The starting design was a 65-residue minibinder against the BPL/LPL catalytic domain of human mitochondrial lipoyl amidotransferase LIPT1.

Target sequence: LEGKPILFFWQNSPSVVIGRHQNPWQECNLNLMREEGIKLARRRSGGGTVYHDMGNINLTFFTTKKKYDRMENLKLIVRALNAVQPQLDVQATKRFDLLLDGQFKISGTASKIGRTTAYHHCTLLCSTDGTFLSSLLKSPYQGIRSNATASIPSLVKNLLEKDPTLTCEVLMNAVATEYAAYHQIDN

Starting binder sequence: MSRFDDDGRPYAPRQNEDQYIVLIRADGKPMTESERQEFLASLSPEERRVMEIPFAAILLELLPL

A model of the two together, with the target as the first chain:
Amino acid sequence: LEGKPILFFWQNSPSVVIGRHQNPWQECNLNLMREEGIKLARRRSGGGTVYHDMGNINLTFFTTKKKYDRMENLKLIVRALNAVQPQLDVQATKRFDLLLDGQFKISGTASKIGRTTAYHHCTLLCSTDGTFLSSLLKSPYQGIRSNATASIPSLVKNLLEKDPTLTCEVLMNAVATEYAAYHQIDN
Amino acid sequence: MSRFDDDGRPYAPRQNEDQYIVLIRADGKPMTESERQEFLASLSPEERRVMEIPFAAILLELLPL
Repeated sequence: LEGKPILFFWQNSPSVVIGRHQNPWQECNLNLMREEGIKLARRRSGGGTVYHDMGNINLTFFTTKKKYDRMENLKLIVRALNAVQPQLDVQATKRFDLLLDGQFKISGTASKIGRTTAYHHCTLLCSTDGTFLSSLLKSPYQGIRSNATASIPSLVKNLLEKDPTLTCEVLMNAVATEYAAYHQIDN
Repeated sequence: MSRFDDDGRPYAPRQNEDQYIVLIRADGKPMTESERQEFLASLSPEERRVMEIPFAAILLELLPL
């Protein structure tokens, strides 16, 4: 484990997650959340309100600063997706998003480089339940992009809509397999 | 085959009912609980600070509705 890269997956049951300083009365429909059994949670970091459920796979890559490479991590994910379904057209963008079929965002990125350690956090949209999203939150679609000035709106899509075999379990196993292959080849 | 919950082997068991979290070794296998504890204990203060930011994103304070 010493100095070795770490990958972890994480998923939440249906939850609205507000940032450190946000007011839940201003960010989300608390009555609807109570009715639907959607948890309310606050994270310690700043930023805006998001919705998570088990259909949203979160990935975090920890490396040394020297080995930090966001694009290589995204290419690893693309290889994993194509190992499961070779016909998928998934491409990484210069903004470190993944686009399906040239237009649908299925992944976004956050990262930080510390003095000796870095992380690359990204999401992978597999089978999230978007039914409540417009009713629950005001900011995720507004806050995801600077839509007032954007020339290319960000459309999102679940991988499961493209191919029903692309379940979260299948995808996580495929990514873990590519992760092992990448590190065993001694790059 | 490495399946996270179906194999009956809890390598990185759920942290609670609301979250599923698993750390992956370089060989692609999930960490055991012992391995996770050793990894976390091995972090330098700087590494711990950097890693606390993403863990803070998944360490959630549940609020009453």

All structures and outcomes here were computed, and none was measured.

The binder's strand, Gln19 to Ile24, paired with the target strand running from Leu7 to Asn12. Its second helix lay against target Phe8, Phe62, Lys112 and Tyr119, while its first helix reached target Leu1 and Ile6. Leucines in the binder's tail rested on target Arg34, Leu40 and Ala41. Each trial made substitutions in the incumbent, the best binder up to that point.

## Trial 1: p.Phe39Val + p.Ile53Met

Binder Phe39 had rested on target Leu1 and Ile6, and binder Ile53 on target Lys112 and Tyr119. The variant was predicted to leave the binder far less able to bind, and the starting design stayed. No reliable pose emerged. Valine may have been too short to replace the ring, but the substitutions could not be judged separately.

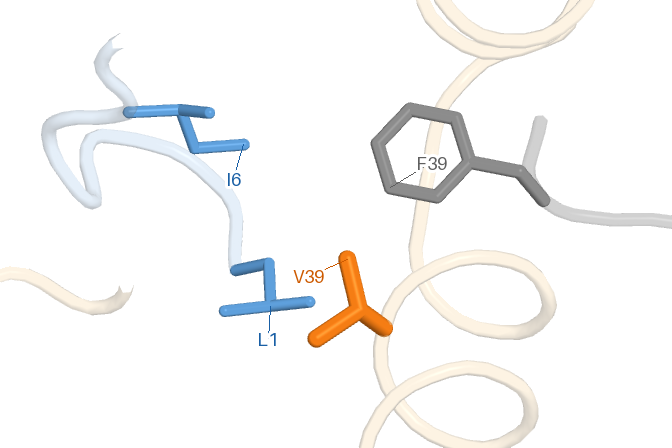
The p.Phe39Val site, with the old binder laid onto the new pose, the old side chain gray, the new one orange, and target Leu1 and Ile6 blue. In every panel, a dashed line is a polar contact in that particular model; only those that persist from model to model count as bonds in the text.

## Trial 2: p.Val50Met + p.Pro54Ala

In the binder's second helix, Val50 had touched target Tyr119, and Pro54 had grazed target Thr60. Together, the substitutions greatly improved predicted binding, and both were carried forward.

Met50 spread across target Phe62, Gly114, Thr117 and Tyr119. Ala54 met target Tyr119 and made a backbone hydrogen bond to target His121, while binder Ala56 gained a backbone bond with target Arg44. The long, flexible methionine probably filled space beyond valine's reach, and removing proline may have freed the backbone for hydrogen bonding.

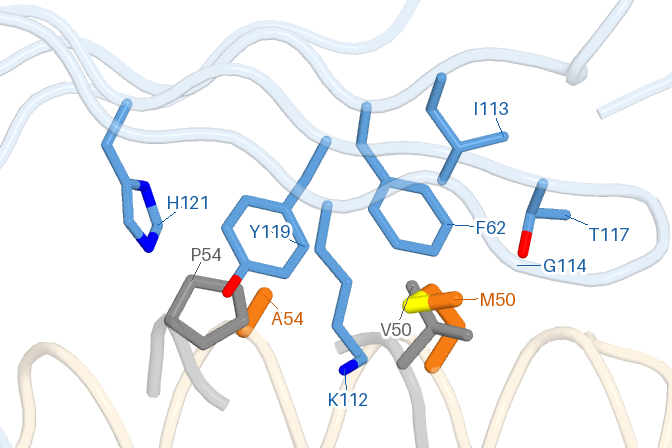
The p.Val50Met + p.Pro54Ala sites with target Phe62, Gly114, Thr117, Tyr119 and His121.

## Trial 3: p.Ile21Val + p.Phe39Met

Binder strand residue Ile21 had leaned on target Trp10, and binder Phe39 on target Leu1 and Ile6. In the model, the variant performed on par with the incumbent, which stayed. Val21 only brushed the target strand, and Met39 kept contact with target Ile6. Both sites seemed to tolerate somewhat less hydrophobic packing.

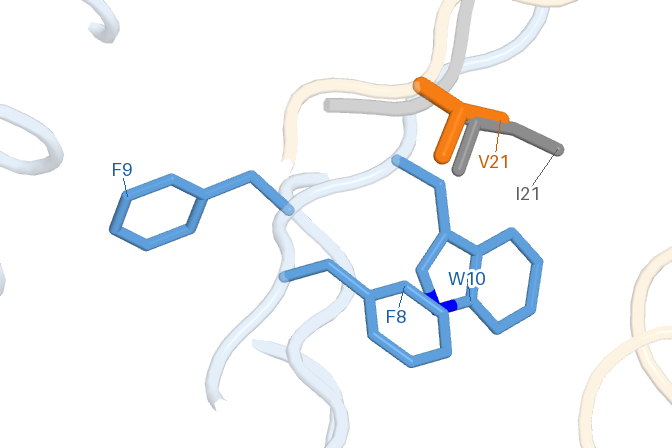
The p.Ile21Val site beside target Phe8, Phe9 and Trp10.

## Trial 4: p.Val22Arg + p.Glu46Asp

Binder Val22 had met target Phe9 through backbone and side chain, and binder Glu46 had hydrogen-bonded to target Arg115 and Thr116. The computed interface was likely equal to the incumbent's, and neither substitution was kept.

Arg22 preserved the strand pairing, touched target Met172 and formed a salt bridge with target Glu169. Asp46 formed one with target Arg115. These gains may have been offset by reduced packing at binder Met50 and by binder Arg49 approaching the like-charged target Arg115.

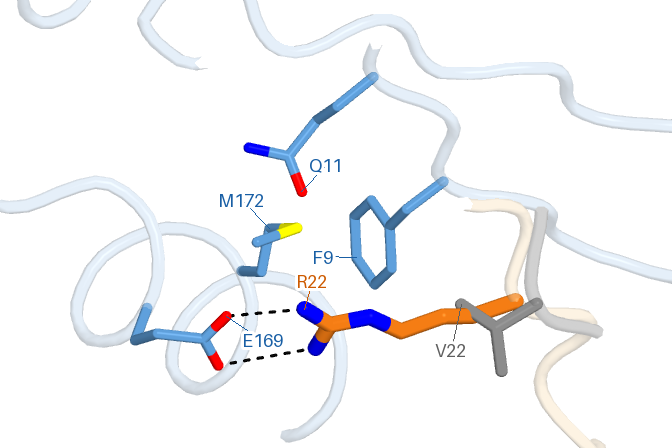
The p.Val22Arg site with target Phe9, Glu169 and Met172.

## Trial 5: p.Gln19Ser + p.Tyr20Asn

On the binder's strand, Gln19 had hydrogen-bonded to target Asn12, while Tyr20 had paired with target Gln11 and rested on target Met54. The variant was expected to bind less well and was dropped. Both new residues kept the hydrogen bonds, and Asn20 added another to target Gln11, but the contact with target Met54 disappeared. The polar gain apparently did not repay the lost aromatic packing.

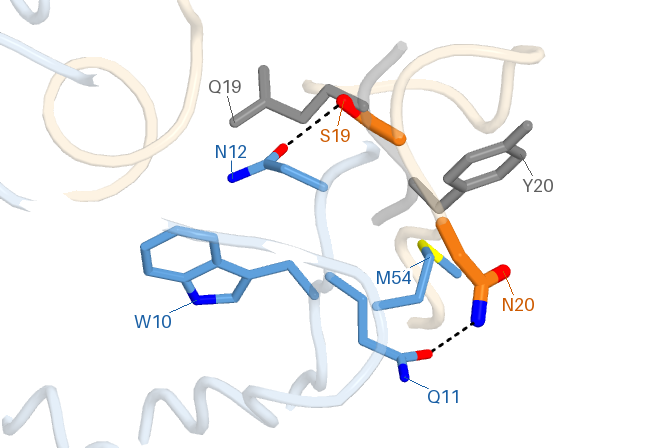
The p.Gln19Ser + p.Tyr20Asn sites with target Gln11, Asn12 and Met54.

## Trial 6: p.Asp18Phe + p.Ala26Gln

In the loops flanking the binder's strand, Asp18 had hydrogen-bonded to target Ser13, and Ala26 had scarcely reached target Tyr179 and Ala180. When introduced, the pair improved predicted binding and became part of the incumbent.

Phe18 gave up the side-chain bond to target Ser13, kept the backbone one and settled against target Ala41. Gln26 reached target Lys4 and Ile185. Larger side chains probably extended the packing at both ends of the strand, though the share of each was unknown.

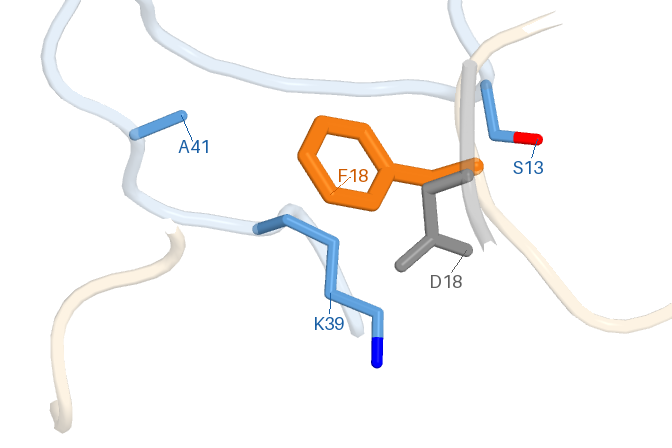
The p.Asp18Phe site with target Ser13, Lys39 and Ala41.

## Trial 7: p.Tyr20Phe + p.Asp27Asn

Binder Tyr20 had lain against target Met54, and binder loop residue Asp27 against target Ile185. The variant was predicted to perform worse than the incumbent and was set aside. Phe20 reproduced tyrosine's contacts, Asn27 only skimmed target Ala180, and binder Ala54 and Ile58 lost contacts with target His121. The contacts did not reveal whether the missing hydroxyl or the missing charge mattered.

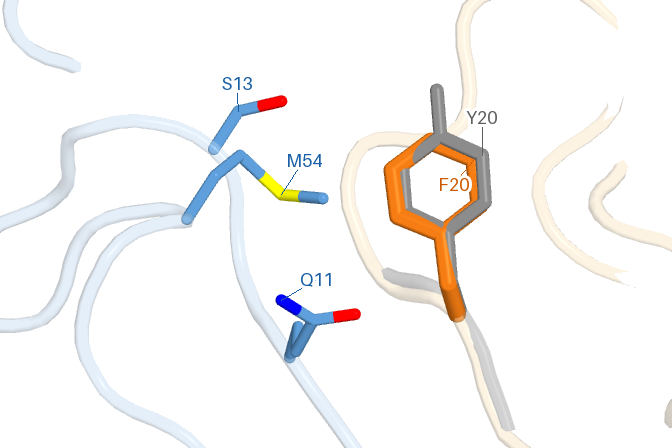
The p.Tyr20Phe site with target Gln11, Ser13 and Met54.

## Trial 8: p.Ser2Ile + p.Ile53Ala

Binder Ser2, in the opening loop, had made no lasting contact, and binder Ile53 had touched target Lys112. The modelled interface was likely as good as that of the incumbent, which stayed. Ile2 lay on target Phe9, Met172 and Asn173, while Ala53 hardly reached the target. Packing lost at binder Ile21, Ala56 and Ile58 may have cancelled the gain.

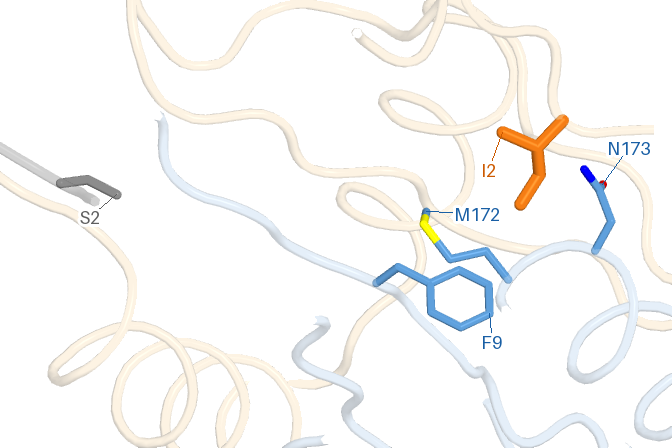
The p.Ser2Ile site with target Phe9, Met172 and Asn173, the old binder laid onto the new pose.

## Trial 9: p.Leu23Met + p.Ile53Ala

Binder strand residue Leu23 had sat against target Phe8, and binder Ile53 against target Lys112. The variant was predicted to leave the binder slightly better able to bind, and both substitutions were kept. Met23 still touched target Phe8, and Ala53 only grazed target Lys112 and Tyr119. The contacts did not explain the small gain.

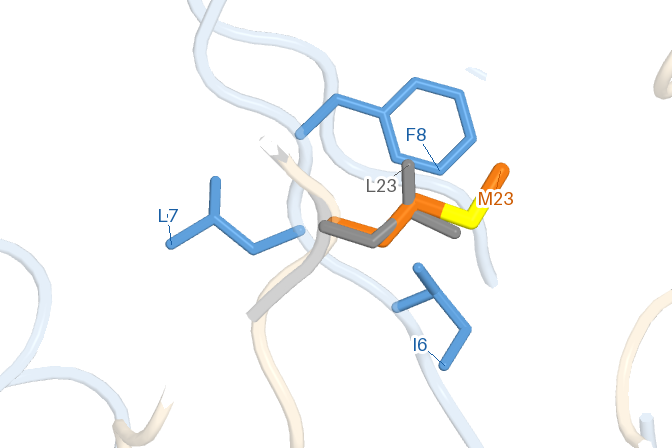
The p.Leu23Met site beside target Ile6, Leu7 and Phe8.

## Trial 10: p.Phe18Ser + p.Ala53Glu

Binder Phe18 had covered target Ser15, Lys39 and Ala41, whereas binder Ala53 had made little contact. Together, the substitutions impaired predicted binding and were discarded.

Ser18 kept backbone bonding to target Ser13 but packed only against target Lys39. Glu53 formed a salt bridge with target Lys112, and binder Glu47 let go of target Leu1. The lost contacts, including those of the ring, plausibly outweighed the new charge pair.

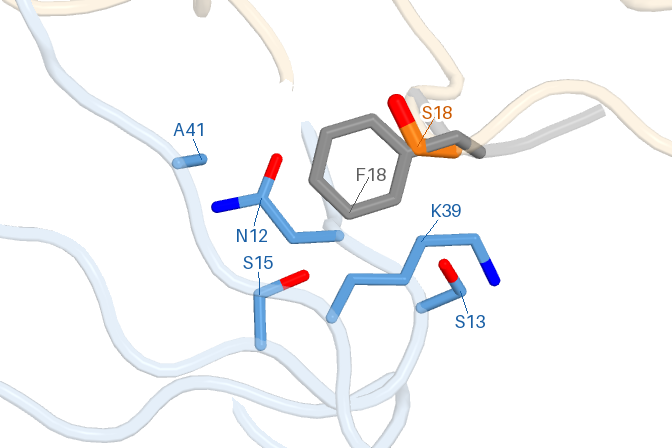
The p.Phe18Ser site with target Ser13, Ser15, Lys39 and Ala41.

## Trial 11: p.Asp27Arg + p.Ala57Gln

Binder Asp27 had lightly touched target Ala180 and Ile185, and Ala57, in the binder's second helix, had brushed target Trp10, Arg43, Ser45 and His121. In the model, the variant performed worse than the incumbent, which stayed.

Arg27 remained peripheral. Gln57 hydrogen-bonded to target Tyr119 and His121, while binder Glu47 lost target Leu1. Fitting a larger polar group there may have cost more than its bonds returned, although the charge reversal could also have been responsible.

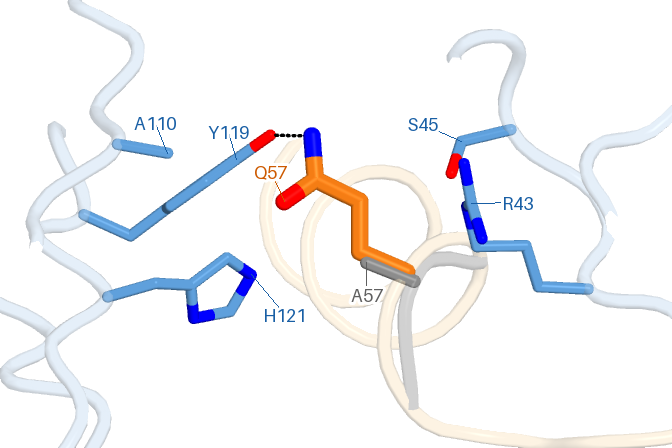
The p.Ala57Gln site with target Ser45, Tyr119 and His121.

## Trial 12: p.Tyr20Arg + p.Met51Tyr

Binder Tyr20 had contacted target Met54, and binder helix residue Met51 had spanned target Phe8 and Phe62. The computed interface was likely worse than the incumbent's, and the pair was dropped. Arg20 kept its backbone pairing but left target Met54, and Tyr51 touched only target Phe62. Either loss of hydrophobic packing could have accounted for the decline.

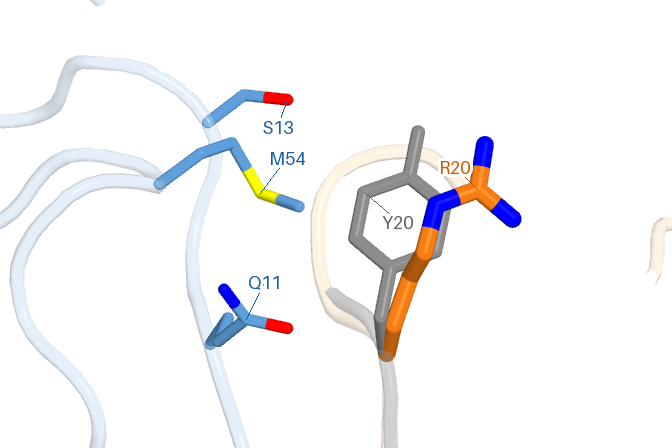
The p.Tyr20Arg site with target Gln11, Ser13 and Met54.

## Trial 13: p.Asp5Ser + p.Glu47Leu

Binder loop residue Asp5 had lacked a stable partner. Glu47, in the binder's second helix, had touched target Leu1 and Thr117 and hydrogen-bonded to the former's backbone. The variant was expected to be far less able to bind and was not kept.

Ser5 grazed target Glu169. Leu47 retained the packing without the hydrogen bond, and binder Glu46 lost its bond to target Arg115. Removing the carboxylate at position 47 may have unsettled this polar end of the helix.

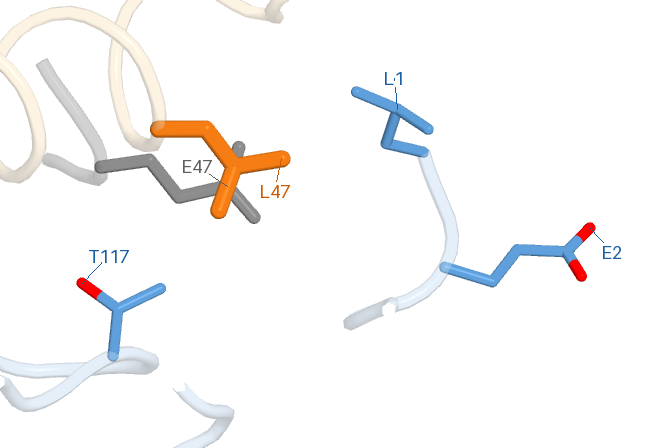
The p.Glu47Leu site with target Leu1, Glu2 and Thr117.

## Trial 14: p.Pro10Trp + p.Arg25Ile

In the binder's loops, Pro10 had made no persistent contact, and Arg25 had just reached target Tyr179. When introduced, the pair impaired modelled binding, and the incumbent stood. Trp10 lay on target Phe9 and Met172, while Ile25 made only glancing contacts. Binder Ile24 lost packing against target Leu7, and binder Glu46 lost its bonds to target Arg115 and Thr116. The new patch perhaps came at the expense of more useful contacts.

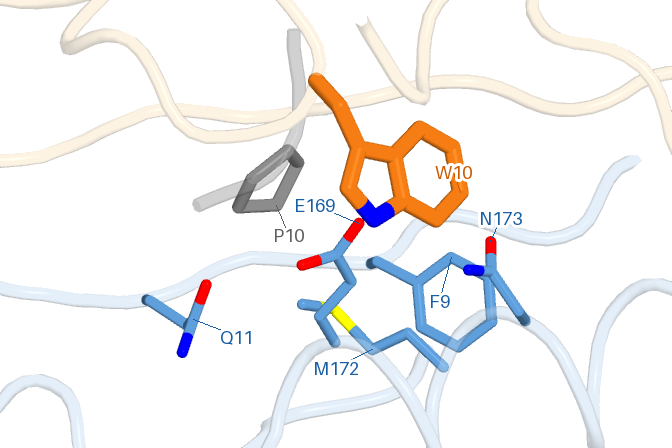
The p.Pro10Trp site with target Phe9, Glu169 and Met172.

## Trial 15: p.Arg3Glu + p.Met50Val

Binder Arg3 had skimmed the target helix around Asn173, and binder Met50 had covered target Phe62, Lys112, Gly114, Thr117 and Tyr119. The variant was predicted to perform worse than the incumbent and was discarded. Glu3 found no steady partner, and Val50 touched only target Ala118. This supported the reading of trial 2, that length helped at position 50, though neither trial isolated it.

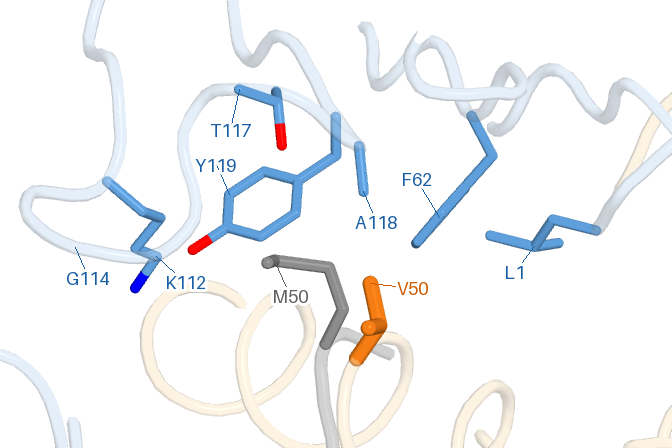
The p.Met50Val site with target Phe62, Lys112, Thr117, Ala118 and Tyr119.

## Trial 16: p.Phe4His + p.Glu47Leu

Binder loop residue Phe4 had rested on target Phe9, Met172 and Asn173, and binder Glu47 had held target Leu1 and Thr117. The modelled interface was likely far worse than that of the incumbent, which stayed. His4 made no lasting contact, and Leu47 kept only its packing against target Leu1. Another large drop with p.Glu47Leu suggested that the glutamate mattered, although losing the Phe4 contacts may have contributed.

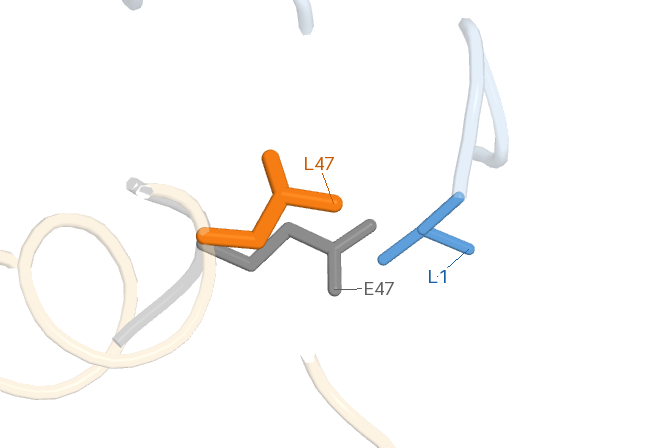
The p.Glu47Leu site with target Leu1, the old binder laid onto the new pose.

## Trial 17: p.Phe18Ser + p.Met31Phe

Binder Phe18 had lain across target Ser15, Lys39 and Ala41, and binder loop residue Met31 had grazed target Ile6. The variant was predicted to leave the binder less able to bind and was dropped. Phe31 settled on target Ile6, but Ser18 again lost target Ser15 and Ala41, and binder Met51 left target Phe8. As in trial 10, a gain elsewhere seemed unable to replace the ring at position 18.

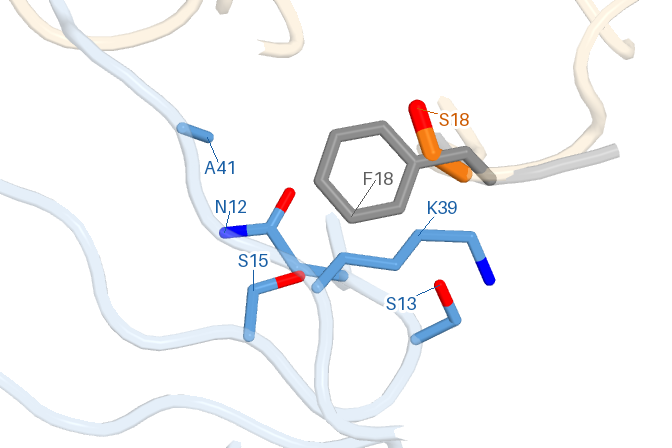
The p.Phe18Ser site beside target Ser15, Lys39 and Ala41.

## Trial 18: p.Ile24Met + p.Ile58Val

Binder strand residue Ile24 had touched target Leu7, Phe9 and Tyr179, and binder helix residue Ile58 had met target Phe8, Trp10 and His121. The pair had no clear effect on predicted binding and was not adopted. Met24 reproduced the old contacts, while Val58 kept only target Trp10. Both conservative changes appeared tolerable. Binder Glu47 also lost its hydrogen bond to target Leu1, so that bond alone probably did not explain trials 13 and 16.

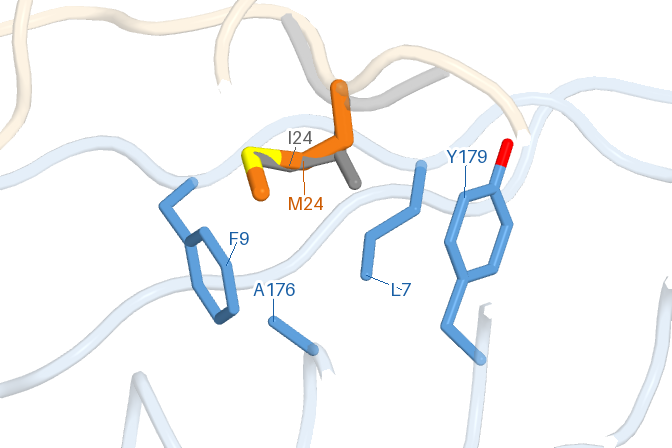
The p.Ile24Met site with target Leu7, Phe9 and Tyr179.

## Trial 19: p.Val22Ala + p.Asp27Val

Binder Val22 had paired with and leaned on target Phe9, and binder Asp27 had brushed target Ala180 and Ile185. In the model, the variant performed far worse than the incumbent and was discarded.

Ala22 kept only the backbone bond, Val27 stayed peripheral, and binder Glu46, Glu47 and Ala54 lost contacts. Side-chain packing on target Phe9 had vanished without penalty in trials 3 and 4, so its loss seemed an incomplete explanation. Alanine's weak preference for strands, or the removal of Asp27, may have contributed.

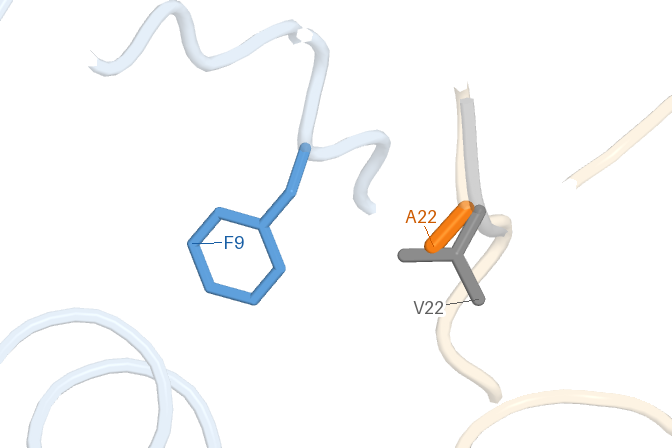
The p.Val22Ala site beside target Phe9.

## The final design

The best design was the incumbent from trial 9, carrying p.Asp18Phe + p.Leu23Met + p.Ala26Gln + p.Val50Met + p.Ile53Ala + p.Pro54Ala. It was predicted to bind far better than the start, with moderate confidence in the modelled interface.

Final binder sequence: MSRFDDDGRPYAPRQNEFQYIVMIRQDGKPMTESERQEFLASLSPEERRMMEAAFAAILLELLPL

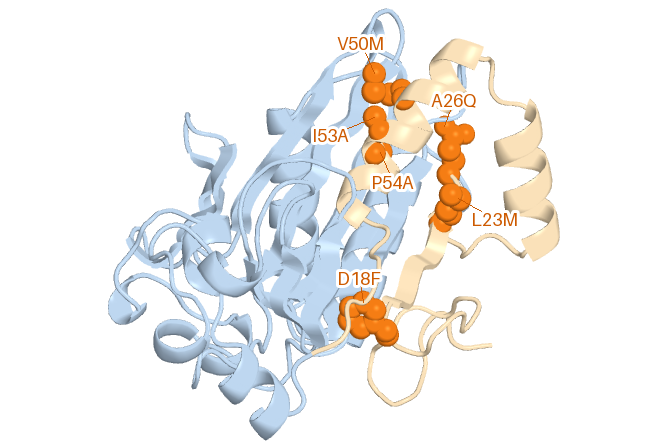
The whole final complex, with the target pale blue, the binder pale orange and the side chains that differ from the start as orange spheres.

## What the predictions favored

The predictions favored a binder strand paired with target Leu7 to Ser13 and lined with aromatic or hydrophobic side chains. Binder Phe18 covered target Ser15, Lys39 and Ala41, binder Tyr20 met target Met54, and binder positions 21 to 24 lay on target Leu7 to Trp10. Valine suited position 22, although arginine reaching target Glu169 was tolerated. Gln26, which arrived with Phe18, extended the binder's contact to target Ile185.

In the binder's second helix, they favored glutamate at 47, methionines at 50 and 51 against target Phe62 and its aromatic neighbors, and alanines at 53 and 54. Binder Phe4 added packing on target Phe9 and Met172. The binder's leucine-rich tail, paired with target Leu40 and Arg42, was never varied.

The changes to avoid, on these predictions, were serine at binder position 18, alanine at 22, leucine at 47, valine at 50, replacement of Tyr20 or Asp27, and p.Phe39Val + p.Ile53Met. Because substitutions came in pairs, each single-position preference remained an inference. Overall, the predictions favored adding packing while preserving existing contacts, since new salt bridges and side-chain hydrogen bonds brought no net gain when packing was lost elsewhere.